Scientist: The surface this binder covers on 5-formyltetrahydrofolate cyclo-ligase, from Bacilli, includes a pair of neighbouring tyrosines, a glycine-rich loop and several lysines and arginines. The binder is a 69-residue minibinder.

Target: MREEKQLLRRQMKDKLNQLTPDQKQTIEQRLYEKLWHNDSWKAAKSIGITISQGYEWDTTPIIKKAWEQGKQVVVPKCFPKEKQLVFYQLNDFQQLESVYYGLLEPNPETSEKVLSNQIDLLLVPGLVFDKNLYRIGHGGGFYDRYLTSYDGKTISLIWREQLIEHIATKPYDIPVDDLLIDS

Starting binder: QDLDSEEFQEFFDKFYLAVLYYAYRNSDRDDFDDIEAFLNSDEGRQAAYDYYREGGDPYNVEEFLDRVQ

The predicted pose of the binder on its target:
């Protein structure tokens, strides 16, 4: 089970890293169009989203679109010792600081904390998803912990190649509400 | 073997966070918990001390994790 998840994780990272910039951009543009037309996106006043890195789908255009539409954007800071994500309002990319391994996080000294009940839509990252909307991610299980007390909507943006039939789950795994799939 | 030195403790505090951030970025929940548990064990602390004595970079944890697996 853990060995199978590790293999799936490695295989998917390889596929994503092999996308050319043009291929990645084409997939991203289709995903953004699906997002703009999604009812949960249209209704949301407050959006939770990550700052993407590397092979991840680029979240910068999504953040900018949310600001253009007058939505609040909140982004997470990881507190690894507490196994906790805390979301902060992002009004300007200059609030971000580089922490370990190039990860960009909001500076808590200059950013306003936002509680989970204030976030209408959370865009949840993941690497592999199944048809029951469970995921294998690279977030140490922190989103599953966060989702325990989050009552808003969740969506993941995925490439068709990230979808498999079944992921073995534990009791603490929480599926997302919806997938927007580029096929 | 001065595992209680202030100098090693400063190294370990940085190193511990660096390893947990790496696990956060690169592992699922079970793997994160196992890495955390290892670092909190006597074996893990000794491995970190050995890495420190060899001049290990507290921000380059991949080398350390490869060695202890």
């Amino acid at each position: 089970m853990r060995e199978e998840k590790q293999l799936l994780r490695r295989q998917m990272k390889d596929k994503l890293n092999q996308l050319t910039p043009d291929q990645k951009q084409t997939i991203e543009q289709r995903l953004y169009e699906k997002l703009w037309h999604n009812d949960s996106w249209k209704a949301a006043k407050s959006i939770g989203i990550t700052i993407s890195q590397g092979y991840e789908w680029d979240t910068t255009p999504i953040i900018k679109k949310a600001w253009e539409q007058g939505k609040q954007v909140v982004v997470p800071k990881c507190f690894p010792k507490e196994k906790q994500l805390v979301f902060y309002q992002l009004n300007d990319f200059q609030q971000l600081e580089s922490v370990y391994y190039g990860l960009l996080e909001p500076n808590p000294e200059t950013s306003e904390k936002v509680l989970s009940n204030q976030i209408d839509l959370l865009l949840v990252p993941g690497l592999v998803f199944d048809k029951n909307l469970y995921r294998i991610g690279h977030g140490g299980g922190f989103y599953d912990r966060y989702l325990t007390s989050y009552d808003g909507k969740t969506i993941s943006l995925i490439w068709r190649e990230q979808l498999i039939e079944h992921i073995a789950t534990k009791p603490y795994d929480i599926p997302v509400d919806d997938l927007l799939i580029d096929s | 073997q001065d595992l209680d030195s202030e100098e090693f403790q400063e190294f370990f505090d940085k190193f511990y966070l660096a390893v947990l951030y790496y696990a956060y970025r690169n592992s699922d929940r079970d793997d994160f918990d196992d890495i955390e548990a290892f670092l909190n064990s006597d074996e893990g602390r000794q491995a970190a001390y050995d890495y420190y004595r060899e001049g290990g970079d507290p921000y380059n944890v991949e080398e350390f994790l490869d060695r202890v697996q």

How do they fit together?

Colleague: All the structures and binding outcomes here are computed predictions, not measurements. The binder's first helix lies against target P80, Y100, Y101 and L103. The following loop meets target G140, and the acidic second helix faces target R2, K83 and R145. Each variant is compared with the baseline, the best design so far.

Scientist: Does D34→E, in the binder's second helix, reduce predicted affinity?

Colleague: No, affinity seems steady. Both acids form a salt bridge with target R2, whose flexible side chain presumably accommodates either length. The baseline keeps D34.

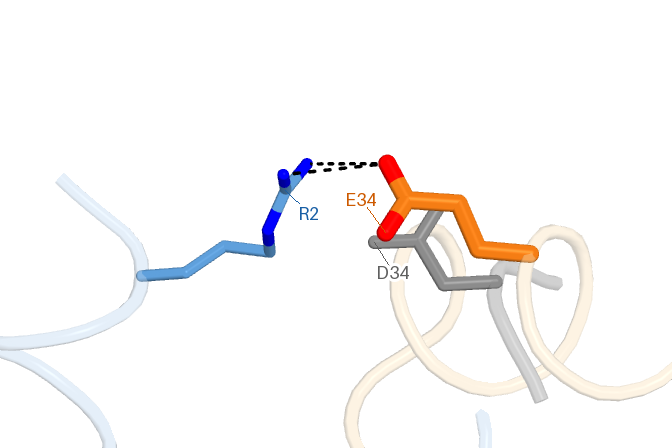
D34→E beside target R2, with the old side chain gray, the new one orange and target residues blue. Here and below, any dashes link polar atoms that lie close in one sampled model; the text goes by what most predictions agree on, which may be fewer bonds.

Scientist: Verdict on E36→L, in the same helix?

Colleague: Beneficial in the prediction, and it becomes the baseline. The glutamate's salt bridge with target K83 gives way to leucine packing against that lysine. Lysine has a long hydrocarbon stem, and covering it may be worth more than an exposed charge pair. The gain comes even though binder L17 loses contact with target P80, and binder F32 with target K83.

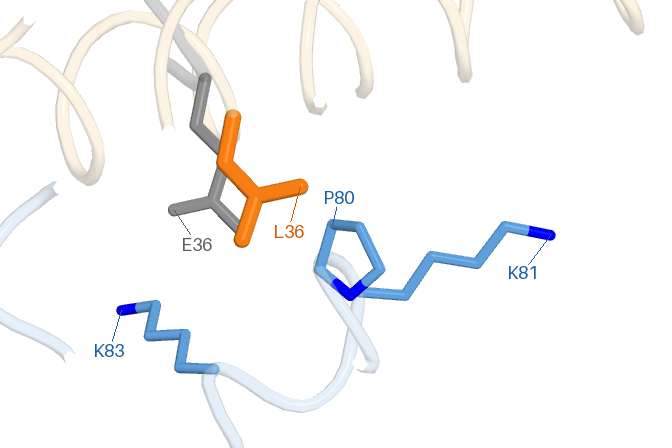
E36→L with target P80, K81 and K83.

Scientist: Claim: the variant with D28→N and L36→I is a better binder than the baseline. Agree or disagree?

Colleague: Disagree; it is predicted to bind worse, so both are dropped. Loop position 28 only grazes the target either way, but asparagine removes a negative charge near target R2 and R9, which may weaken the attraction. Isoleucine reaches target K81 as well as K83, though its branched side chain is less suited to a helix. Either could be responsible.

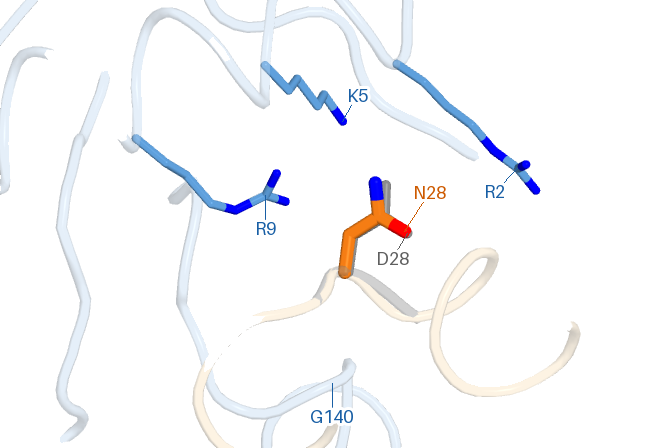
D28→N with target R2, K5, R9 and G140.

Scientist: With D31→E and F32→Y in the second helix, is binding stronger or weaker?

Colleague: Stronger, as modelled, and both enter the baseline. The longer acid keeps its hydrogen bond to target Q6 and moves its salt bridge from target R2 to R9. Tyrosine preserves the ring's packing on target P80, G140 and F142, and adds a hydrogen bond to the P80 backbone. Binder Y21 also gains packing on target C78. Both changes plausibly help, but this variant cannot separate them.

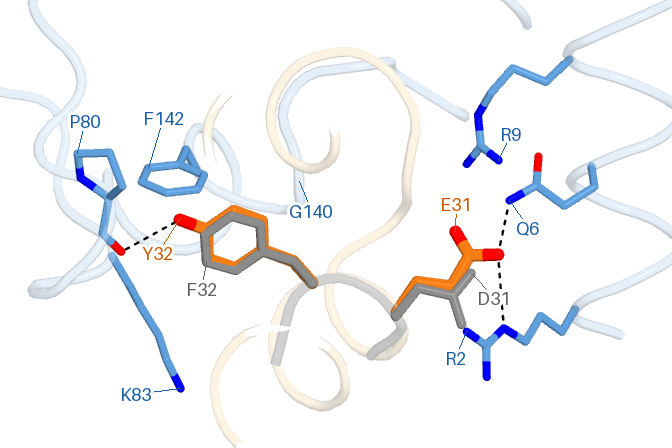
F32→Y and D31→E with target R2, Q6, R9, P80, G140 and F142.

Scientist: Does the variant with A23→K and R29→K retain less affinity than the baseline?

Colleague: Yes, far less is predicted, and it is discarded. In the baseline, A23 of the first helix just brushes target G140, while binder R29 lies against target G141, R145 and Y172. Lysine may be too large at 23, or a poor substitute for arginine's flat end at 29. The variant has no reliable docked structure to check these guesses against.

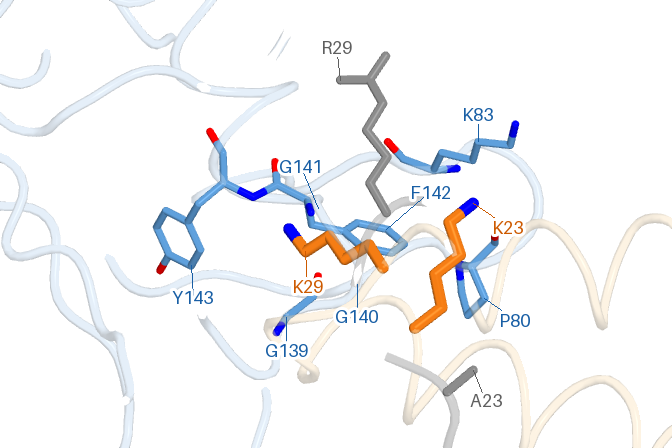
R29→K and A23→K, laid onto the baseline's pose, near target G139, G140, G141 and F142.

Scientist: Do Y24→S, Y32→L and D34→Y together reduce predicted affinity?

Colleague: Yes, it seems to fall sharply, so none is kept. Binder Y24, in the first helix, normally rests against target C78, L85, L103, G139 and F142, a largely nonpolar patch that serine is too small to cover. The variant also removes the ring at 32 and the acid paired with target R2. Its placement is too uncertain to apportion the damage.

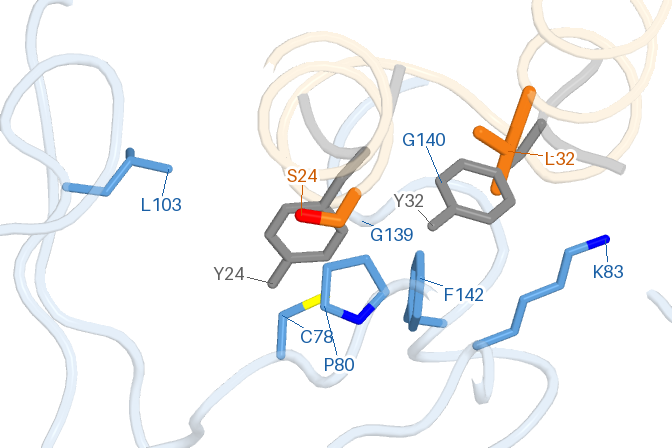
Y24→S and Y32→L with target C78, P80, L103, G140 and F142.

Scientist: Verdict on K14→M with Y32→L?

Colleague: Strongly detrimental in the prediction; the baseline stands. Position 14, in the first helix, keeps its backbone hydrogen bond to target Y100. Leucine at 32 touches target K83 and G140, but loses the tyrosine's contacts with target P80 and F142. Binder Y21 also loses its hold on target C78. I suspect the missing ring, although the methionine is not tested alone.

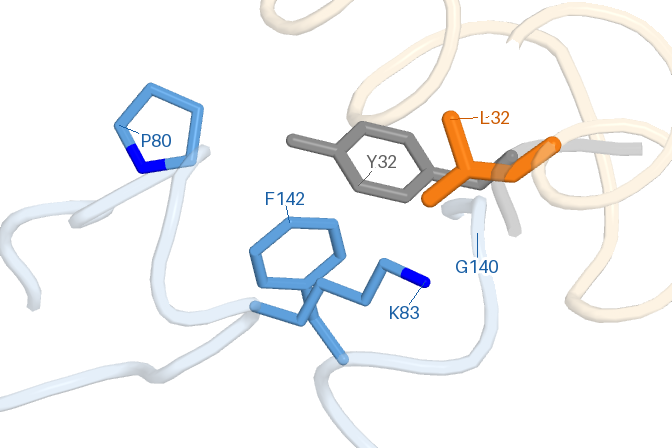
Y32→L with target P80, K83, G140 and F142.

Scientist: Claim: L17→K, A18→G and D30→Y make a better binder. Agree or disagree?

Colleague: Disagree; predicted binding is far worse, and they are left behind. Lysine at 17 still lies on target Y100, but glycine at 18 barely reaches target Y100 or Y101 and may loosen the first helix. Tyrosine at 30 gives up the aspartate's salt bridge to target K170 and hydrogen bond to target Y172. The whole binder shifts, taking its Y24 off target C78 and L85.

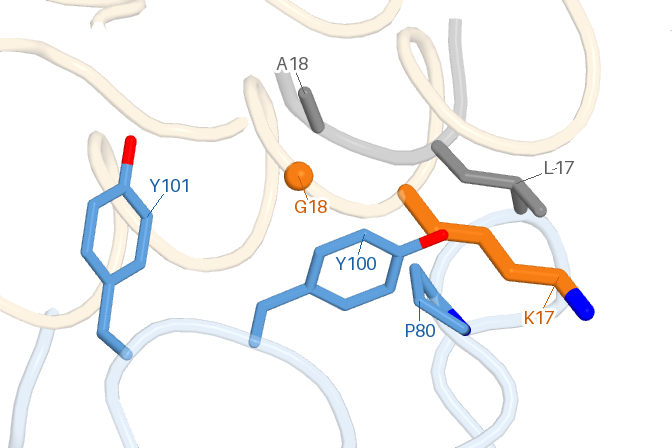
A18→G and L17→K with target P80, Y100 and Y101.

Scientist: Stronger or weaker with F11→W, L17→M and D57→S?

Colleague: Neither; the prediction is about equal, so the baseline stays. Binder positions 11 and 57 make no lasting target contact before or after. Methionine, flexible and nonpolar, keeps leucine's contact with target Y100 and also reaches target P80. Elsewhere, binder E31 loses its salt bridge to target R9, so small gains and losses may cancel.

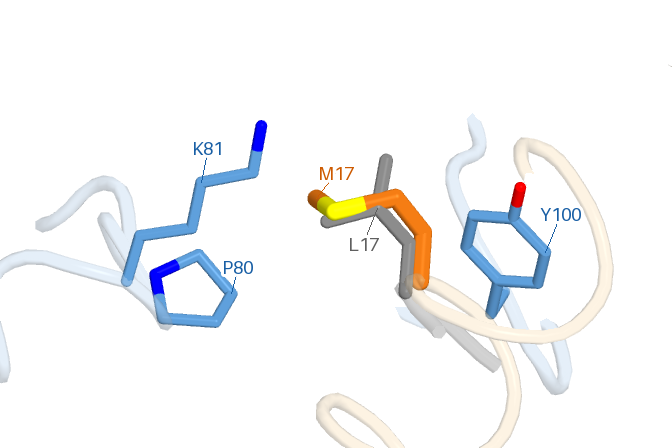
L17→M with target P80, K81 and Y100.

Scientist: Does the variant with S27→L and E31→W retain less affinity?

Colleague: No, it is expected to retain about the same, and is not adopted. Loop position 27 bonds to target G140 backbone to backbone, which leucine can do too. Tryptophan still packs on target R2 and Q6 but lacks the glutamate's hydrogen bond and salt bridge. Those may be dispensable, or offset by new backbone hydrogen bonds between binder N26 and D28 and target Q6.

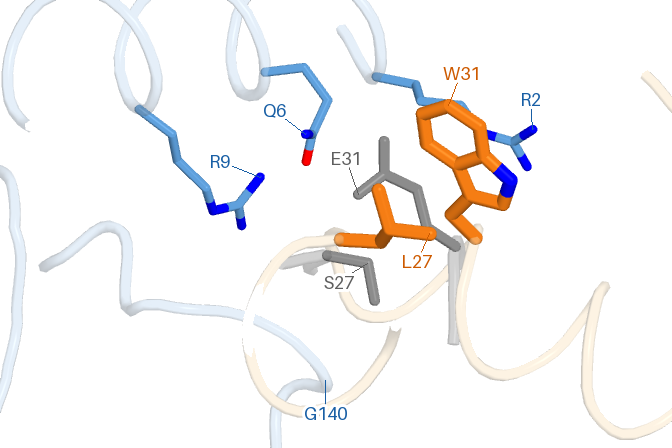
S27→L and E31→W with target R2, Q6, R9 and G140.

Scientist: Do Y22→A and A23→S, in the first helix, reduce predicted affinity?

Colleague: Yes, it appears to drop a long way, and neither is kept. Alanine still touches target Y101 but offers much less surface than a ring, while serine loses the faint contact with target G140. Binder A18 loses its hydrogen bond to target Y101, and binder Y21 its packing on target Y101 and C78. Y22 may brace its neighbours, though the serine could share the blame.

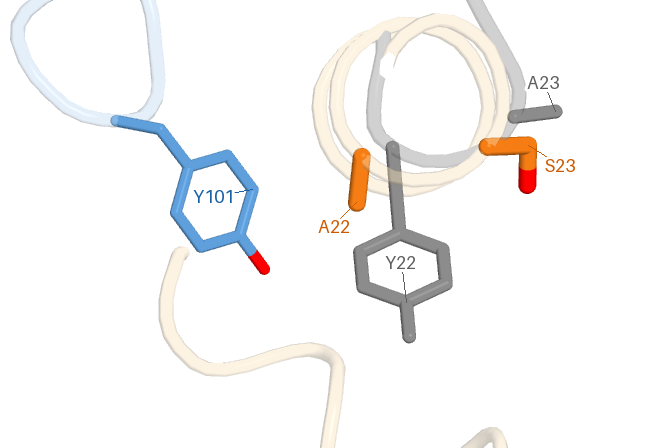
Y22→A and A23→S with target Y101.

Scientist: Verdict on D13→E?

Colleague: Neutral, by prediction. Neither acid at this first-helix position has a stable target contact, and the charge is unchanged. D13 remains.

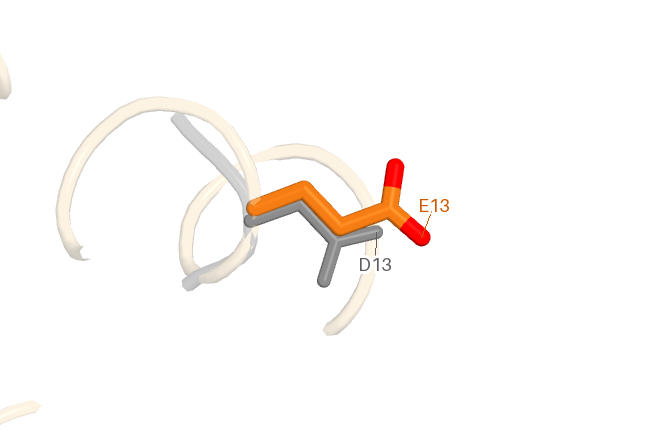
D13→E, with no target residue close enough to be drawn.

Scientist: Claim: the variant with S27→V, D34→E and L36→H beats the baseline. Agree or disagree?

Colleague: Agree, it is predicted to bind better, and all three join the baseline. Valine keeps the backbone bond to target G140, and glutamate the salt bridge to target R2. Histidine packs on target K83 as leucine does, and adds packing on target K81 and a hydrogen bond to its backbone. That makes it the likeliest contributor, though it is not isolated. Binder E31 loses its packing and its salt bridge to target R9, again suggesting these are optional.

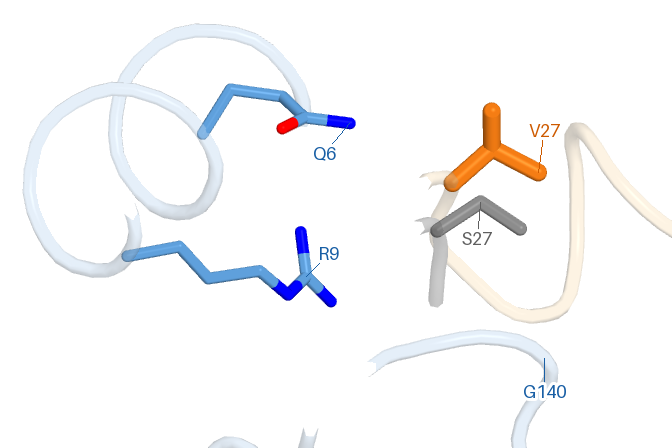
S27→V with target Q6, R9 and G140.

Scientist: Stronger or weaker with R25→Y and Y32→F?

Colleague: Weaker in the model, so both are set aside. Tyrosine at 25, in the first helix, packs on target L103 and H138 but cannot replace arginine's salt bridge to target E56. Phenylalanine at 32 still packs well but lacks the hydroxyl that bonds to the backbone of target P80. Binder Y21 also slips off target C78. Either lost polar contact could matter.

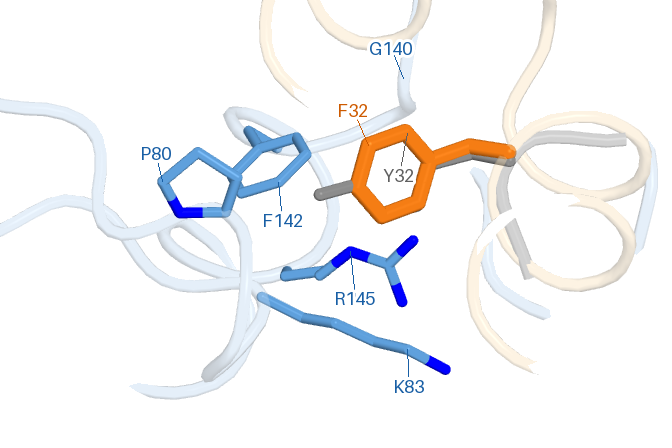
Y32→F with target P80, K83, G140, F142 and R145.

Scientist: Does the variant with K14→E, A18→S and Y24→K retain less affinity?

Colleague: Yes, the predicted loss is large, and the baseline holds. No trustworthy pose emerges, so I can only reason from the old contacts. Binder K14 and A18 sit at the target's Y100 and Y101 pair, and glutamate reverses the charge at 14. Lysine at 24 replaces a ring with a charge beside target C78, L85, L103 and F142, which looks especially unfavorable.

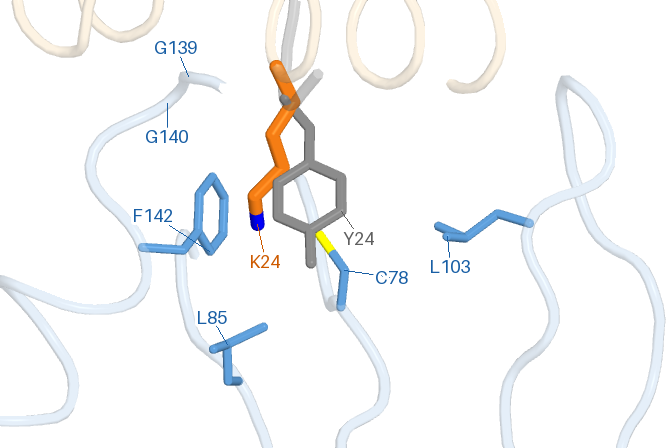
Y24→K, laid onto the baseline's pose, with target C78, L85, L103 and F142.

Scientist: Do L17→M and A18→S reduce predicted affinity?

Colleague: No, it seems level, and the baseline is unchanged. Methionine matches leucine's packing on target P80 and Y100. Serine keeps alanine's contacts and adds a hydrogen bond to target Y101, while binder K14 loses its bond to target Y100. Since serine is tolerated here, the previous variant's loss more likely comes from position 24 or 14.

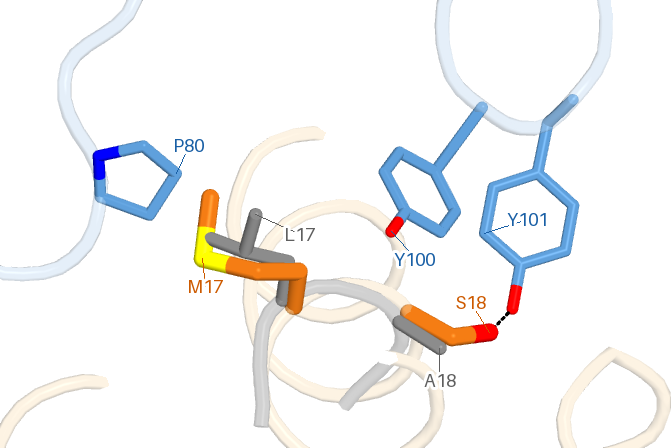
L17→M and A18→S with target P80, Y100 and Y101.

Scientist: Verdict on D28→E, R29→V and E34→D?

Colleague: Detrimental, as computed, so they are not carried forward. The longer acid at 28 switches its salt bridge from target R2 to R9, while position 34 stays paired with target R2. Valine at 29 touches target G140, G141 and Y172 but no longer R145. Removing that like-charge pairing might sound helpful, yet arginines can stack, and valine is a poorer helix former. Binder Y32 also loses packing on target P80. The cause remains unresolved.

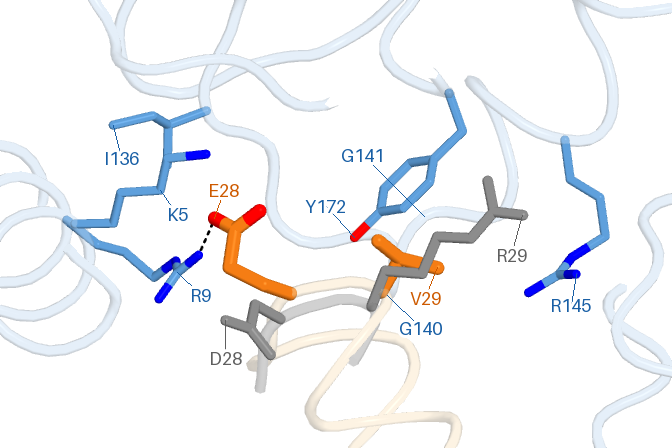
R29→V and D28→E with target K5, R9, G140, G141, R145 and Y172.

Scientist: Which design is best overall?

Colleague: The one carrying S27→V, D31→E, F32→Y, D34→E and E36→H, the last by way of leucine. It has a confidently modelled interface and is predicted to bind far better than the start.

Final binder: QDLDSEEFQEFFDKFYLAVLYYAYRNVDRDEYDEIHAFLNSDEGRQAAYDYYREGGDPYNVEEFLDRVQ

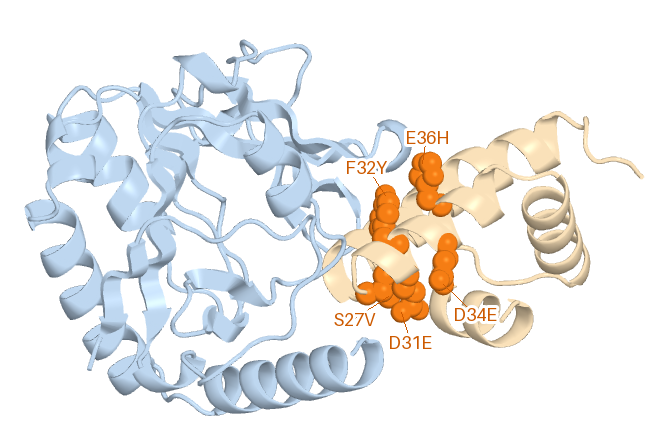
The final complex, with the target pale blue, the binder pale orange and side chains that differ from the start as orange spheres.

Scientist: So what does this target want from a binder?

Colleague: The predictions favor an aromatic centre. Binder Y21, never varied, spans target C78, P80, Y100, Y101 and L103 and hydrogen-bonds to target E105. Binder Y22 rests on target Y101, Y24 covers the nonpolar patch, and Y32 combines packing with a bond to target P80. Position 17 suits leucine or methionine, and 18 alanine or serine. At 36, a side chain that packs on the target's lysines is favored over glutamate, with histidine in the best design.

Around that centre, they favor keeping binder R25 opposite target E56, R29 against target G141 and Y172, and acids at 28, 30, 33 and 34 facing the target's basic residues. Positions 27 and 31 are more forgiving. Avoid removing the rings at 22, 24 and 32, replacing A23 or R29, or putting glycine at 18, bearing in mind that each warning comes from variants with several changes at once.